User: These are the two chains I'm working with.
Target, a dUTP diphosphatase from a Caulobacteraceae bacterium, possibly one domain of it: MELQHVGLDTACLYKDTSTNGNSGFDLYTVYDTVFPAGKVTMLNLYVAGKTVSGSGYWLLPRSSMSKTPLRLANSVGLIDPEYRGSLMAAIHNTGDADVTISRGTRLVQLALPSLEPFSVKWVDSLPQTTRGAGGFGSTG
Starting binder, a nanobody: QVQLVESGGALVQPGGSLRLSCAASGFGLGVDFSRWYRQAPGKEREWVAGMDMDPGRTSYEDSVKGRFTISRDDARNTVYLQMNSLKPEDTAVYYCNVIKRRQYWGQGTQVTVSS

Co-folded model of the target and the binder:
């Protein structure tokens, strides 16, 4: 996969350039975040991505999330092939108390449709998905 | 139709200042991220500064920290890059980048720092 840090000090959180034989690539919570009891919070992950094949991909919970009251509100995230925005996780706190997650906590992971292990190339910008008439491969 | 137009690039002396503007049209405010990149002759494009539109967090490449400031005017639908204490190594074409569901780029504005 090609991944991009989206405008913030996220690069220092990431040491790996592969899944290391696993199917998932962990994403990090960039800022200390409070998840209010009973609410859904949109967690910004400050990463954008694409698959090498140009397919869609998954944003999935890590198994460690099951030991908390936090759940993905949409169960699994389907990332469209042409999505180039920052990845967001809709986190539902199903508990009775607020939950605080510290910077550097891993709640979610990326997976290919095939579940095969993959390498990550960190890039400064992602290629456009549709051909445009001008500029840096702009769409439209 | 979304369009980004950079302006404010000029020739300045070392130690001078410039303010770059990136005017967005074809959409209102609500973009997720605003960013500035630069590309010097013969080099790859590099990230310079970024702004998270909620809650307005900013981040800078190490060589520009303390000299450059990214800001936004929501009423004018415009992102700015204030560049102070300019050095010859800051000579580049500067590009505005806006991230929503898609990423948008301007055509660039030339900054030249020379005595």
């Amino acid at each position: 996969m090609e991944l991009q840090h989206v405008g913030l000090d996220t690069a220092c959180l990431y040491k790996d350039t592969s899944t290391n034989g696993n199917s998932g690539f962990d994403l990090y919570t960039v800022y200390d975040t409070v998840f209010p009891a009973g609410k859904v919070t949109m967690l910004n992950l400050y990463v954008a991505g694409k698959t090498v094949s140009g397919s869609g991909y998954w944003l999935l919970p890590r198994s460690s999330m099951s030991k908390t009251p936090l759940r993905l509100a949409n169960s699994v995230g389907l990332i469209d092939p042409e999505y180039r925005g920052s990845l967001m996780a809709a986190i539902h706190n199903t508990g009775d108390a607020d939950v605080t997650i510290s910077r550097g906590t891993r709640l979610v992971q990326l997976a290919l449709p095939s579940l095969e292990p993959f390498s990550v190339k960190w890039v400064d910008s992602l290629p456009q998905t549709t051909r445009g008439a001008g500029g840096f491969g702009s769409t439209g | 139709q979304v369009q980004l137009v950079e302006s404010g690039g000029a020739l300045v002396q070392p130690g001078g200042s410039l303010r770059l503007s990136c005017a967005a049209s074809g959409f209102g405010l609500g973009v997720d991220f605003s960013r500035w990149y630069r590309q010097a002759p013969g080099k790859e494009r590099e990230w310079v500064a970024g702004m998270d539109m909620d809650p307005g967090r900013t981040s800078y490449e190490d060589s520009v920290k303390g000299r450059f400031t990214i800001s936004r005017d929501d009423a004018r639908n415009t992102v700015y890059l204030q560049m102070n204490s300019l050095k010859p190594e800051d000579t580049a074409v500067y590009y505005c980048n806006v991230i929503k569901r898609r990423q948008y780029w301007g055509q660039g504005t030339q900054v030249t720092v020379s005595s």
Where does the binder sit?

Expert: In the model, all three binding loops (CDRs) touch the target. I number residues sequentially along each chain. Binder Phe33 in CDR1 packs against the target's Val6, Tyr46 and Ser86. In CDR2, Asp52 and Ser59 lie on target Leu8, while Arg57 stacks on Tyr31 and hydrogen-bonds to Tyr46. CDR3 meets a charged stretch: binder Arg101 pairs with target Asp80, Arg102 pairs with Glu82, and Gln103 reaches Gln4 and Arg84. So the site mixes a greasy, aromatic patch with an acidic edge. Nothing here has been measured in a lab: the structures are modelled, and each effect is called from a structure prediction model's score for the interface. Whether any of these designs truly binds is unknown.

User: Round one pairs Arg57→Tyr in CDR2 with Gln103→Glu in CDR3. Is binding predicted to be impaired?

Expert: Yes, heavily impaired, by prediction, so the starting design remains the incumbent. Before the change, Arg57 covers target Tyr31 and Gln103 bonds to Gln4 and Arg84. Afterwards the model can't place the binder reliably, so new contacts can't be read. Glu103 brings a negative charge where a neutral side chain sat, which may hurt, but the pair doesn't show which substitution matters.

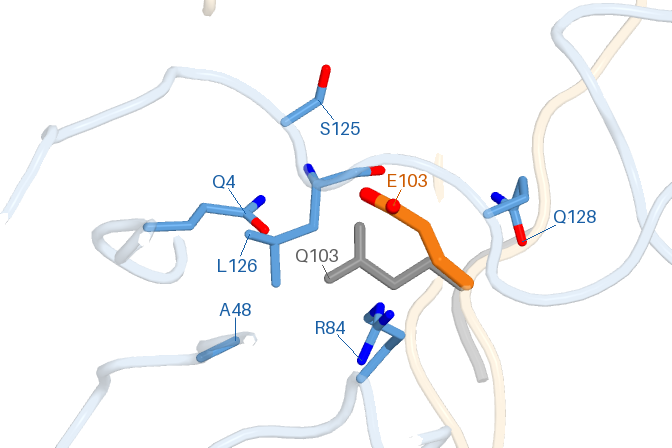
Close-up of Gln103→Glu laid onto the earlier design's pose, with the old side chain gray, the new one orange and target residues including Gln4, Arg84 and Gln128 blue. Dashes in these pictures mark polar contacts in a single prediction; the text follows the consensus of the predictions, so the two can differ.

User: Next, three together: Leu29→Ser and Phe33→Met in CDR1, and Arg101→Tyr in CDR3. Tell me plainly whether they are expected to help or harm binding.

Expert: They help, and by a wide margin in the predictions; this triple becomes the incumbent. Residue 29 has no steady target contact either way. Met33 still packs on target Val6 and Tyr46, though no longer on Ser86. Tyr101 gives up the salt bridge with Asp80 but hydrogen-bonds to it, and adds packing on Glu82 beside Tyr83. The whole pose also shifts, and Asp52 now hydrogen-bonds to Tyr46 and packs on it. The gain belongs to the trio, not to any one member.

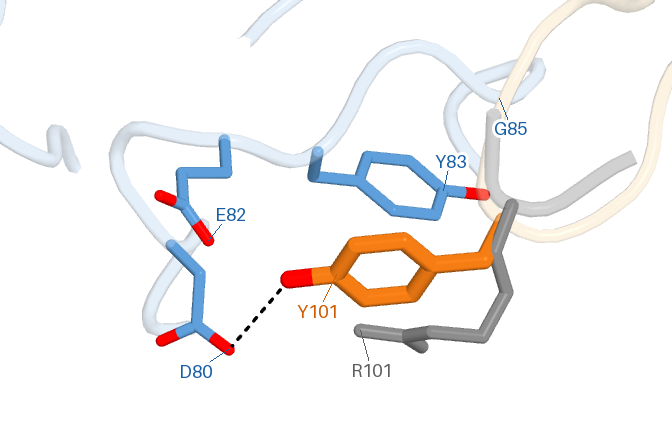
Close-up of Arg101→Tyr with target residues Asp80, Glu82, Tyr83 and Gly85.

User: Now Asp52→Arg in CDR2, alone. Should I prioritize it when choosing which binders to make?

Expert: No, deprioritize it; predicted binding falls sharply, and the incumbent stays. Asp52 is the residue bonding to and packing on target Tyr46. With Arg there, no dependable pose emerges. Arg is both larger and oppositely charged, and either difference could upset this spot.

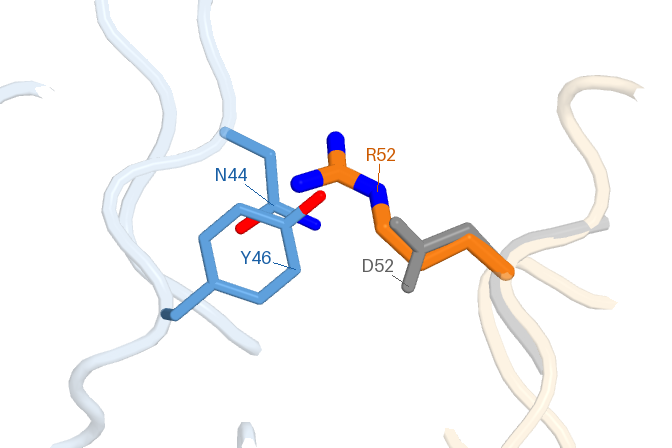
Close-up of Asp52→Arg laid onto the earlier design's pose, with target residues Asn44 and Tyr46.

User: Briefly: Arg35→Glu in CDR1, Asp52→Asn in CDR2 and Tyr101→Trp in CDR3, and predicted binding?

Expert: Together they impair it badly, on the model's reckoning, and the incumbent is unchanged. Arg35 had packed on target Val6, Asp52 had held Tyr46, and Tyr101 had spanned Asp80, Glu82 and Tyr83. The modelled pose is no longer trustworthy. Two of the three substitutions alter charge, a plausible source of trouble, but the blame can't be divided.

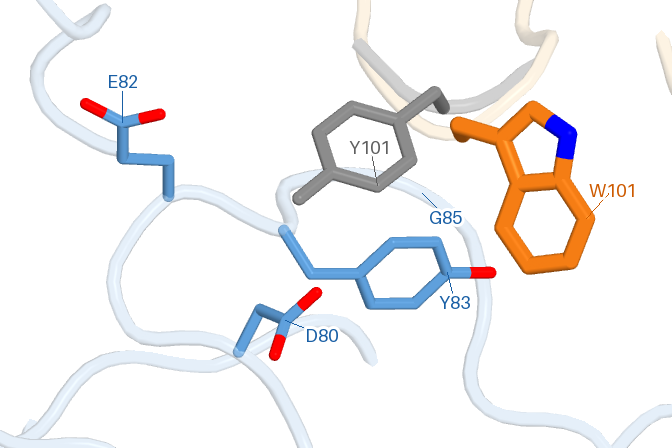
Close-up of Tyr101→Trp laid onto the earlier design's pose, with target residues Asp80, Glu82, Tyr83 and Gly85.

User: Verdict on Tyr101→Asn by itself, as predicted?

Expert: Neutral: the computed result is about level, so the incumbent keeps its Tyr. Asn101 loses the hydrogen bond to target Asp80 and the packing on Glu82. It keeps its contact with Tyr83 and the backbone pairing with Arg84 and Gly85. That shared backbone pairing may be worth more here than the side chain's extra reach.

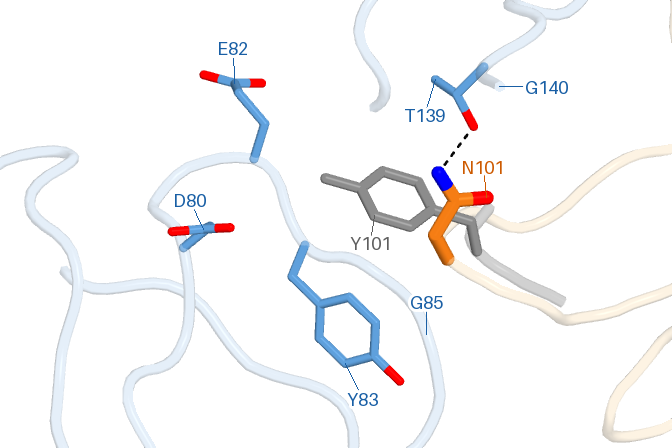
Close-up of Tyr101→Asn with target residues including Asp80, Glu82, Tyr83 and Gly85.

User: One position earlier in CDR3, Lys100→Ser. Is predicted binding impaired by that?

Expert: Not at all; it's modelled as better, and Ser100 joins the incumbent. The contacts don't explain why. Lys100 only grazes target Tyr83, Gly85 and Ser86, Ser100 only grazes the first two, and binder Arg35 even loses its packing on Val6.

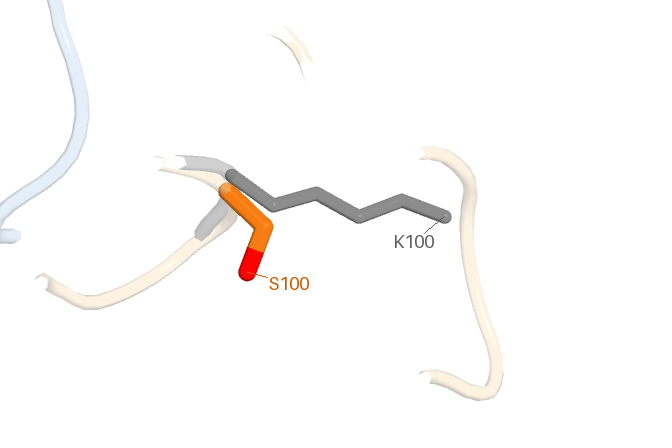
Close-up of Lys100→Ser, where no target residue is close enough to be drawn.

User: Then Asp32→Ile in CDR1 with Arg102→Asn in CDR3. Tell me plainly: expected help or harm?

Expert: Help, according to the predictions, and both are carried into the incumbent. Ile32 packs on target Met88 as Asp32 did, but as a greasy side chain against a greasy one. Arg102 gives up its salt bridge with Glu82; Asn102 instead packs on Arg84 and hydrogen-bonds to Thr129 and to the backbone of Thr129 and Arg131. Binder Tyr104 also gains contacts with Gly132 and Gly134. Removing a positive charge near Arg84 and Arg131 may help, though the two substitutions aren't separated.

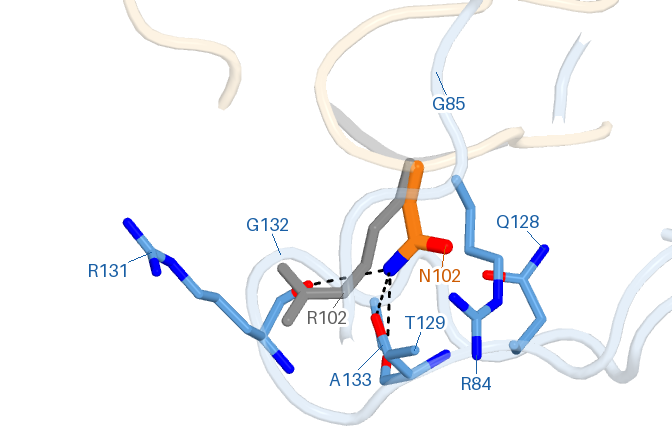
Close-up of Arg102→Asn with target residues including Arg84, Gln128, Thr129, Arg131 and Gly132.

User: Should I prioritize Asn102→Ser when choosing which binders to make?

Expert: No particular reason; predicted binding is about unchanged, and Asn102 stays in the incumbent. Ser102 trades the bonds around target Thr129 and Arg131 for one to Gln128, and Tyr104 no longer packs on Gly134. Both side chains are small, polar and uncharged, which may be what counts here.

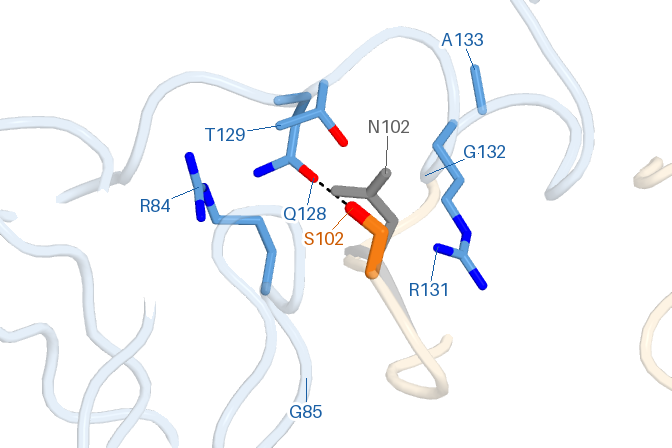
Close-up of Asn102→Ser with target residues including Arg84, Gln128, Thr129 and Arg131.

User: Briefly: Arg35→Tyr in CDR1, Arg57→Trp in CDR2 and Tyr104→Lys in CDR3, and predicted binding?

Expert: Strongly impaired as a set, the model suggests, so the incumbent holds. Its Arg35 hydrogen-bonds to the backbone of target Val6, Arg57 packs on Tyr31, and Tyr104 lies against Gly132, Ala133 and Gly134. The variant yields no reliable pose. Lys104 swaps an aromatic ring for a charged chain, which may suit that small-residue surface poorly, but this round can't single it out.

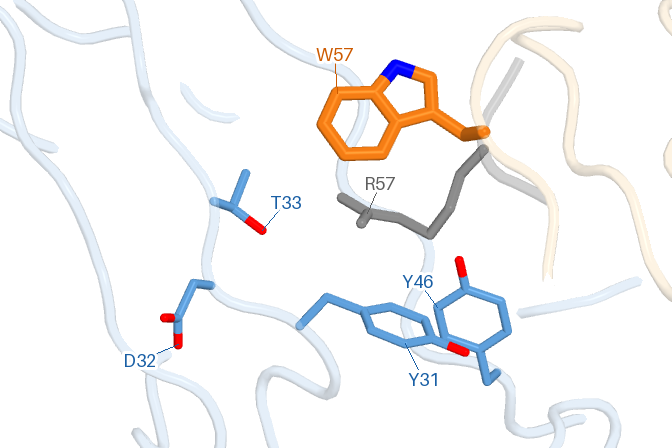
Close-up of Arg57→Trp laid onto the earlier design's pose, with target residues including Tyr31, Asp32 and Tyr46.

User: The first pair returns on the new background: Arg57→Tyr and Gln103→Glu. Predicted verdict?

Expert: Detrimental, again by a large predicted margin; the incumbent stands. This time the pose is readable. Tyr57 still packs on target Tyr31 and gains a hydrogen bond to the backbone of Asp32. Glu103 keeps only its own backbone's bond to Gln128, losing the side-chain bonds to Gln4 and to the backbone of Arg84. That makes Glu103 the likelier culprit, though the pair leaves it unproven.

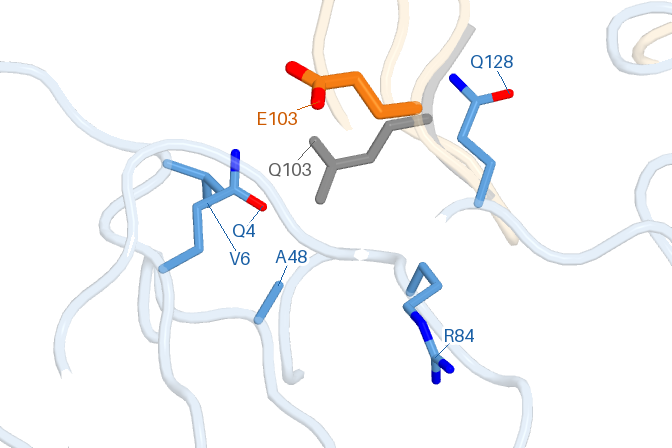
Close-up of Gln103→Glu with target residues including Gln4, Val6, Arg84 and Gln128.

User: Is predicted binding impaired by Arg57→Trp on its own?

Expert: Yes, impaired in the model, plainly though not drastically, and Arg57 remains in the incumbent. Trp57 still packs on target Tyr31, and binder Asp52 even gains a bond to Asn44. Tyr104 loses its packing on Gly134, far from the change. These contacts don't really account for the drop.

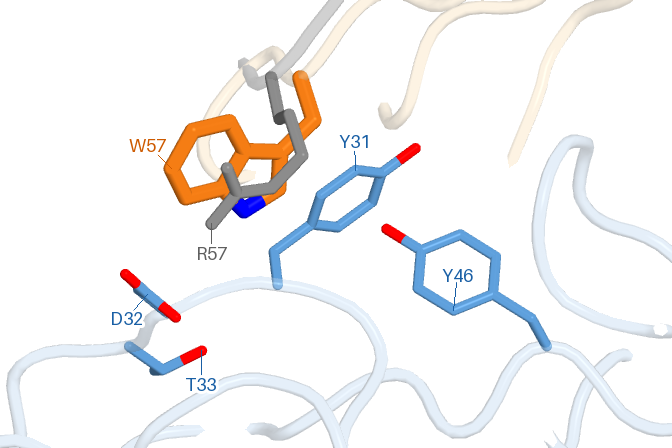
Close-up of Arg57→Trp with target residues including Tyr31, Thr33 and Tyr46.

User: And Tyr101→Arg, bringing back the original residue? Tell me plainly whether it's expected to help or harm.

Expert: Neither, really; the prediction is about even, and the incumbent keeps Tyr101. Arg101 regains the salt bridge with target Asp80 and still packs on Tyr83, while its backbone pairing with Arg84 and Gly85 persists. Against that, contacts with Glu82 and Arg131 go, and Tyr104 loses several of its own. The new charge pairing may offset those losses.

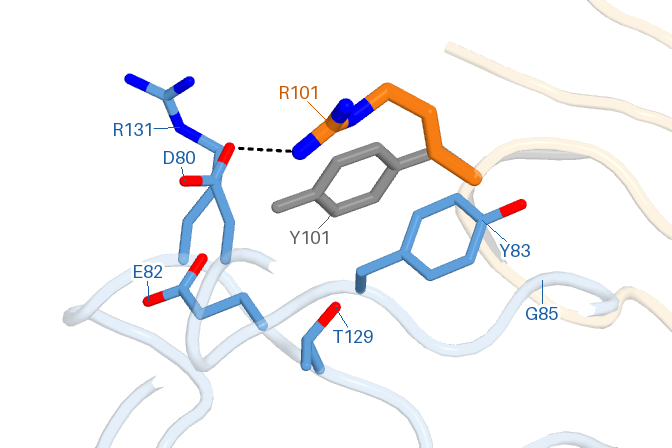
Close-up of Tyr101→Arg with target residues including Asp80, Glu82, Tyr83 and Arg131.

User: Should I prioritize Asp52→Ser with Ser59→Asp, both in CDR2, when choosing binders to make?

Expert: No, deprioritize the pair; predicted binding falls, and the incumbent is kept. Locally it looks harmless: Ser52 still bonds to and packs on target Tyr46, and Asp59 keeps Leu8 while adding Tyr31. The visible losses are Tyr104's packing on Ala133 and Gly134, so the local contacts leave the decline unexplained.

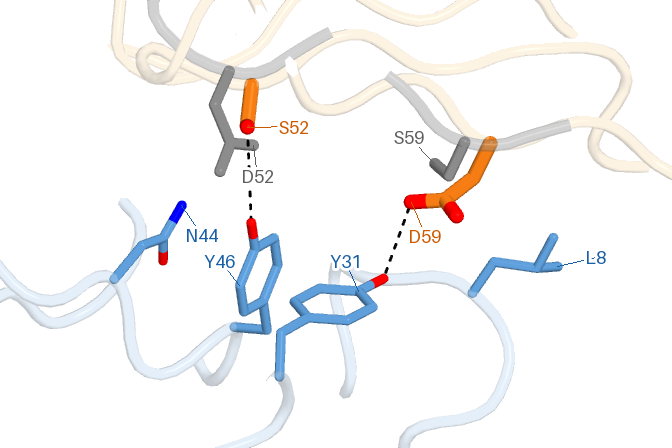
Close-up of Asp52→Ser and Ser59→Asp with target residues Leu8, Tyr31, Asn44 and Tyr46.

User: Briefly: Arg57→Ala in CDR2 plus Tyr101→Asp in CDR3, and predicted binding?

Expert: Impaired severely, the model says, and the incumbent doesn't move. Ala57 still touches target Tyr31, but Asp101 retains only a backbone pairing with Gly85. The pose shifts, costing Ile32 its contact with Met88 and binder Trp47 its packing on Gly7 and Leu8. Asp101 adds negative charge near Asp80 and Glu82, so repulsion is a reasonable suspect, with Ala57's share unknown.

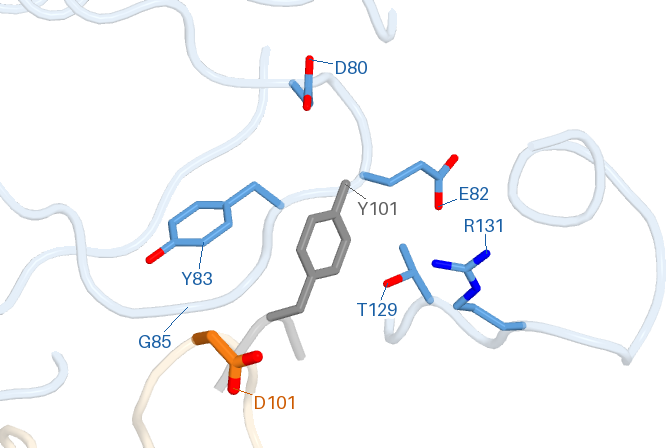
Close-up of Tyr101→Asp with target residues including Asp80, Glu82, Tyr83 and Arg131.

User: Predicted verdict on two conservative-looking changes, Ile32→Leu in CDR1 and Asp52→Glu in CDR2?

Expert: Detrimental, and by a large computed margin, so neither is adopted. Leu32 still packs on target Met88, and Glu52 still bonds to and packs on Tyr46. What disappears is elsewhere: Asn102's bond to Thr129 and some of Tyr104's contacts. Glu is longer than Asp, which may strain a tight spot, but the contacts don't settle it.

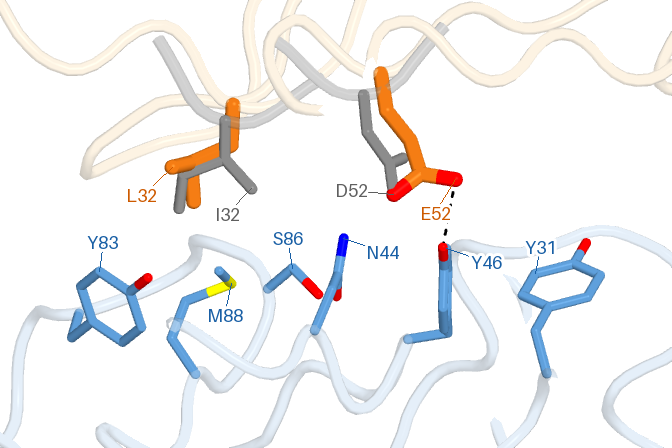
Close-up of Ile32→Leu and Asp52→Glu with target residues including Tyr31, Tyr46 and Met88.

User: Is predicted binding impaired by Met33→Val in CDR1, combined with Arg57→Tyr and Gln103→Glu?

Expert: Yes, strongly impaired in the predictions, and the incumbent survives. Met33 packs on target Val6 and Tyr46; Val is shorter and may fill that space less well. No dependable pose remains, however, and the other two substitutions already score far worse without it, so Val33's own effect is unclear.

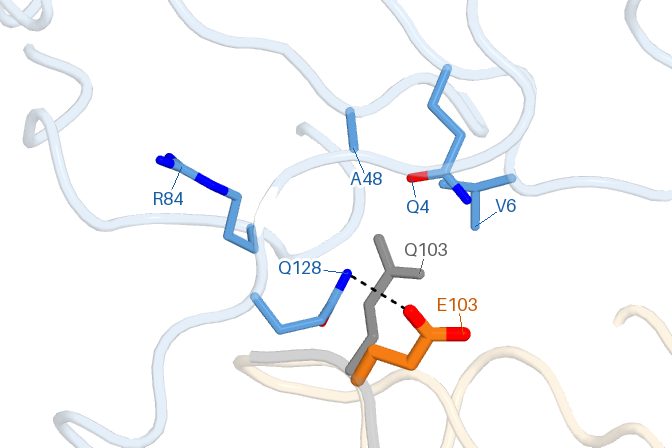
Close-up of Gln103→Glu with target residues including Gln4, Val6, Arg84 and Gln128.

User: Asp52→Tyr alone, then. Tell me plainly: expected help or harm?

Expert: Harm, and a lot of it, by the model's estimate; Asp52 stays. The compact acid that holds target Tyr46 gives way to a bulky, uncharged ring, and the pose becomes unreliable. Size, lost charge or both could be responsible.

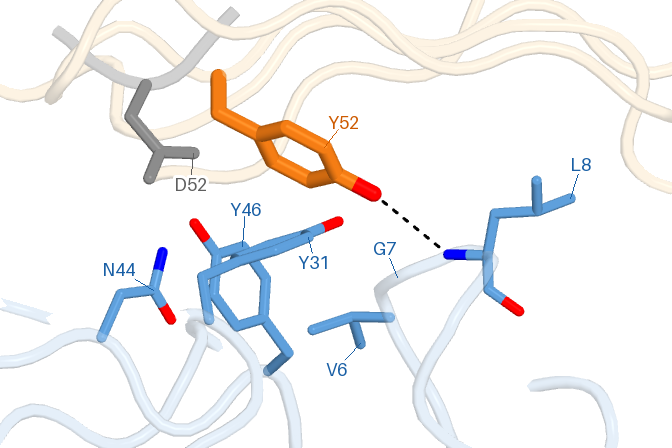
Close-up of Asp52→Tyr with target residues including Leu8, Tyr31, Asn44 and Tyr46.

User: So which design finishes on top?

Expert: The incumbent carrying Ser29, Ile32, Met33, Ser100, Tyr101 and Asn102, predicted to be far better than the starting binder, with a confidently modelled interface.
Final binder: QVQLVESGGALVQPGGSLRLSCAASGFGSGVIMSRWYRQAPGKEREWVAGMDMDPGRTSYEDSVKGRFTISRDDARNTVYLQMNSLKPEDTAVYYCNVISYNQYWGQGTQVTVSS

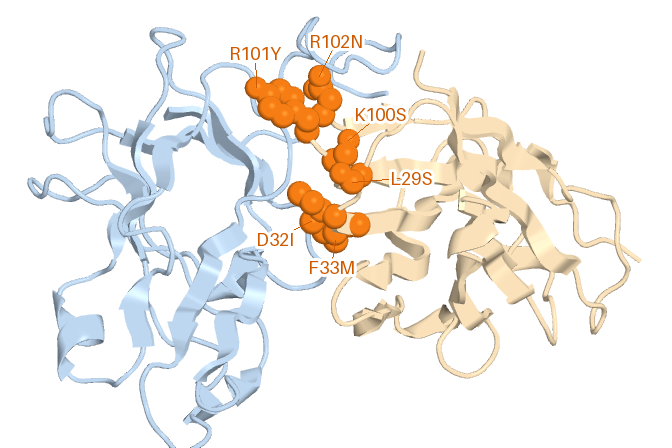
The whole final complex, with the target pale blue, the binder pale orange and the side chains that differ from the start shown as orange spheres.

User: What does this target want from a binder?

Expert: The predictions favor a compact acid at 52, facing target Tyr46: Arg and Tyr each fail there alone, and Asn, Ser and Glu appear only in losing combinations. They favor Arg at 57 over Tyr31; Trp alone is worse, while Tyr and Ala are tested only in company. Neutral Gln at 103 suits Gln4 and Arg84, and Glu there is suspect, though never tested alone.

Position 101 is forgiving: Tyr, Asn and Arg come out about level beside Asp80 and Tyr83, but an added acid looks risky. At 102, small polar Asn or Ser serves equally well near Thr129 and Gln128. Ser beats Lys at 100, for reasons the contacts don't show. Greasy Ile32 and Met33 fit Met88, Val6 and Tyr46, though both arrived with other substitutions. Arg35 and Tyr104 also make contacts worth keeping; their replacements appear only in failing groups. Above all, avoid bulk or reversed charge at 52, and be wary of new negative charge in CDR3 near Asp80 and Glu82.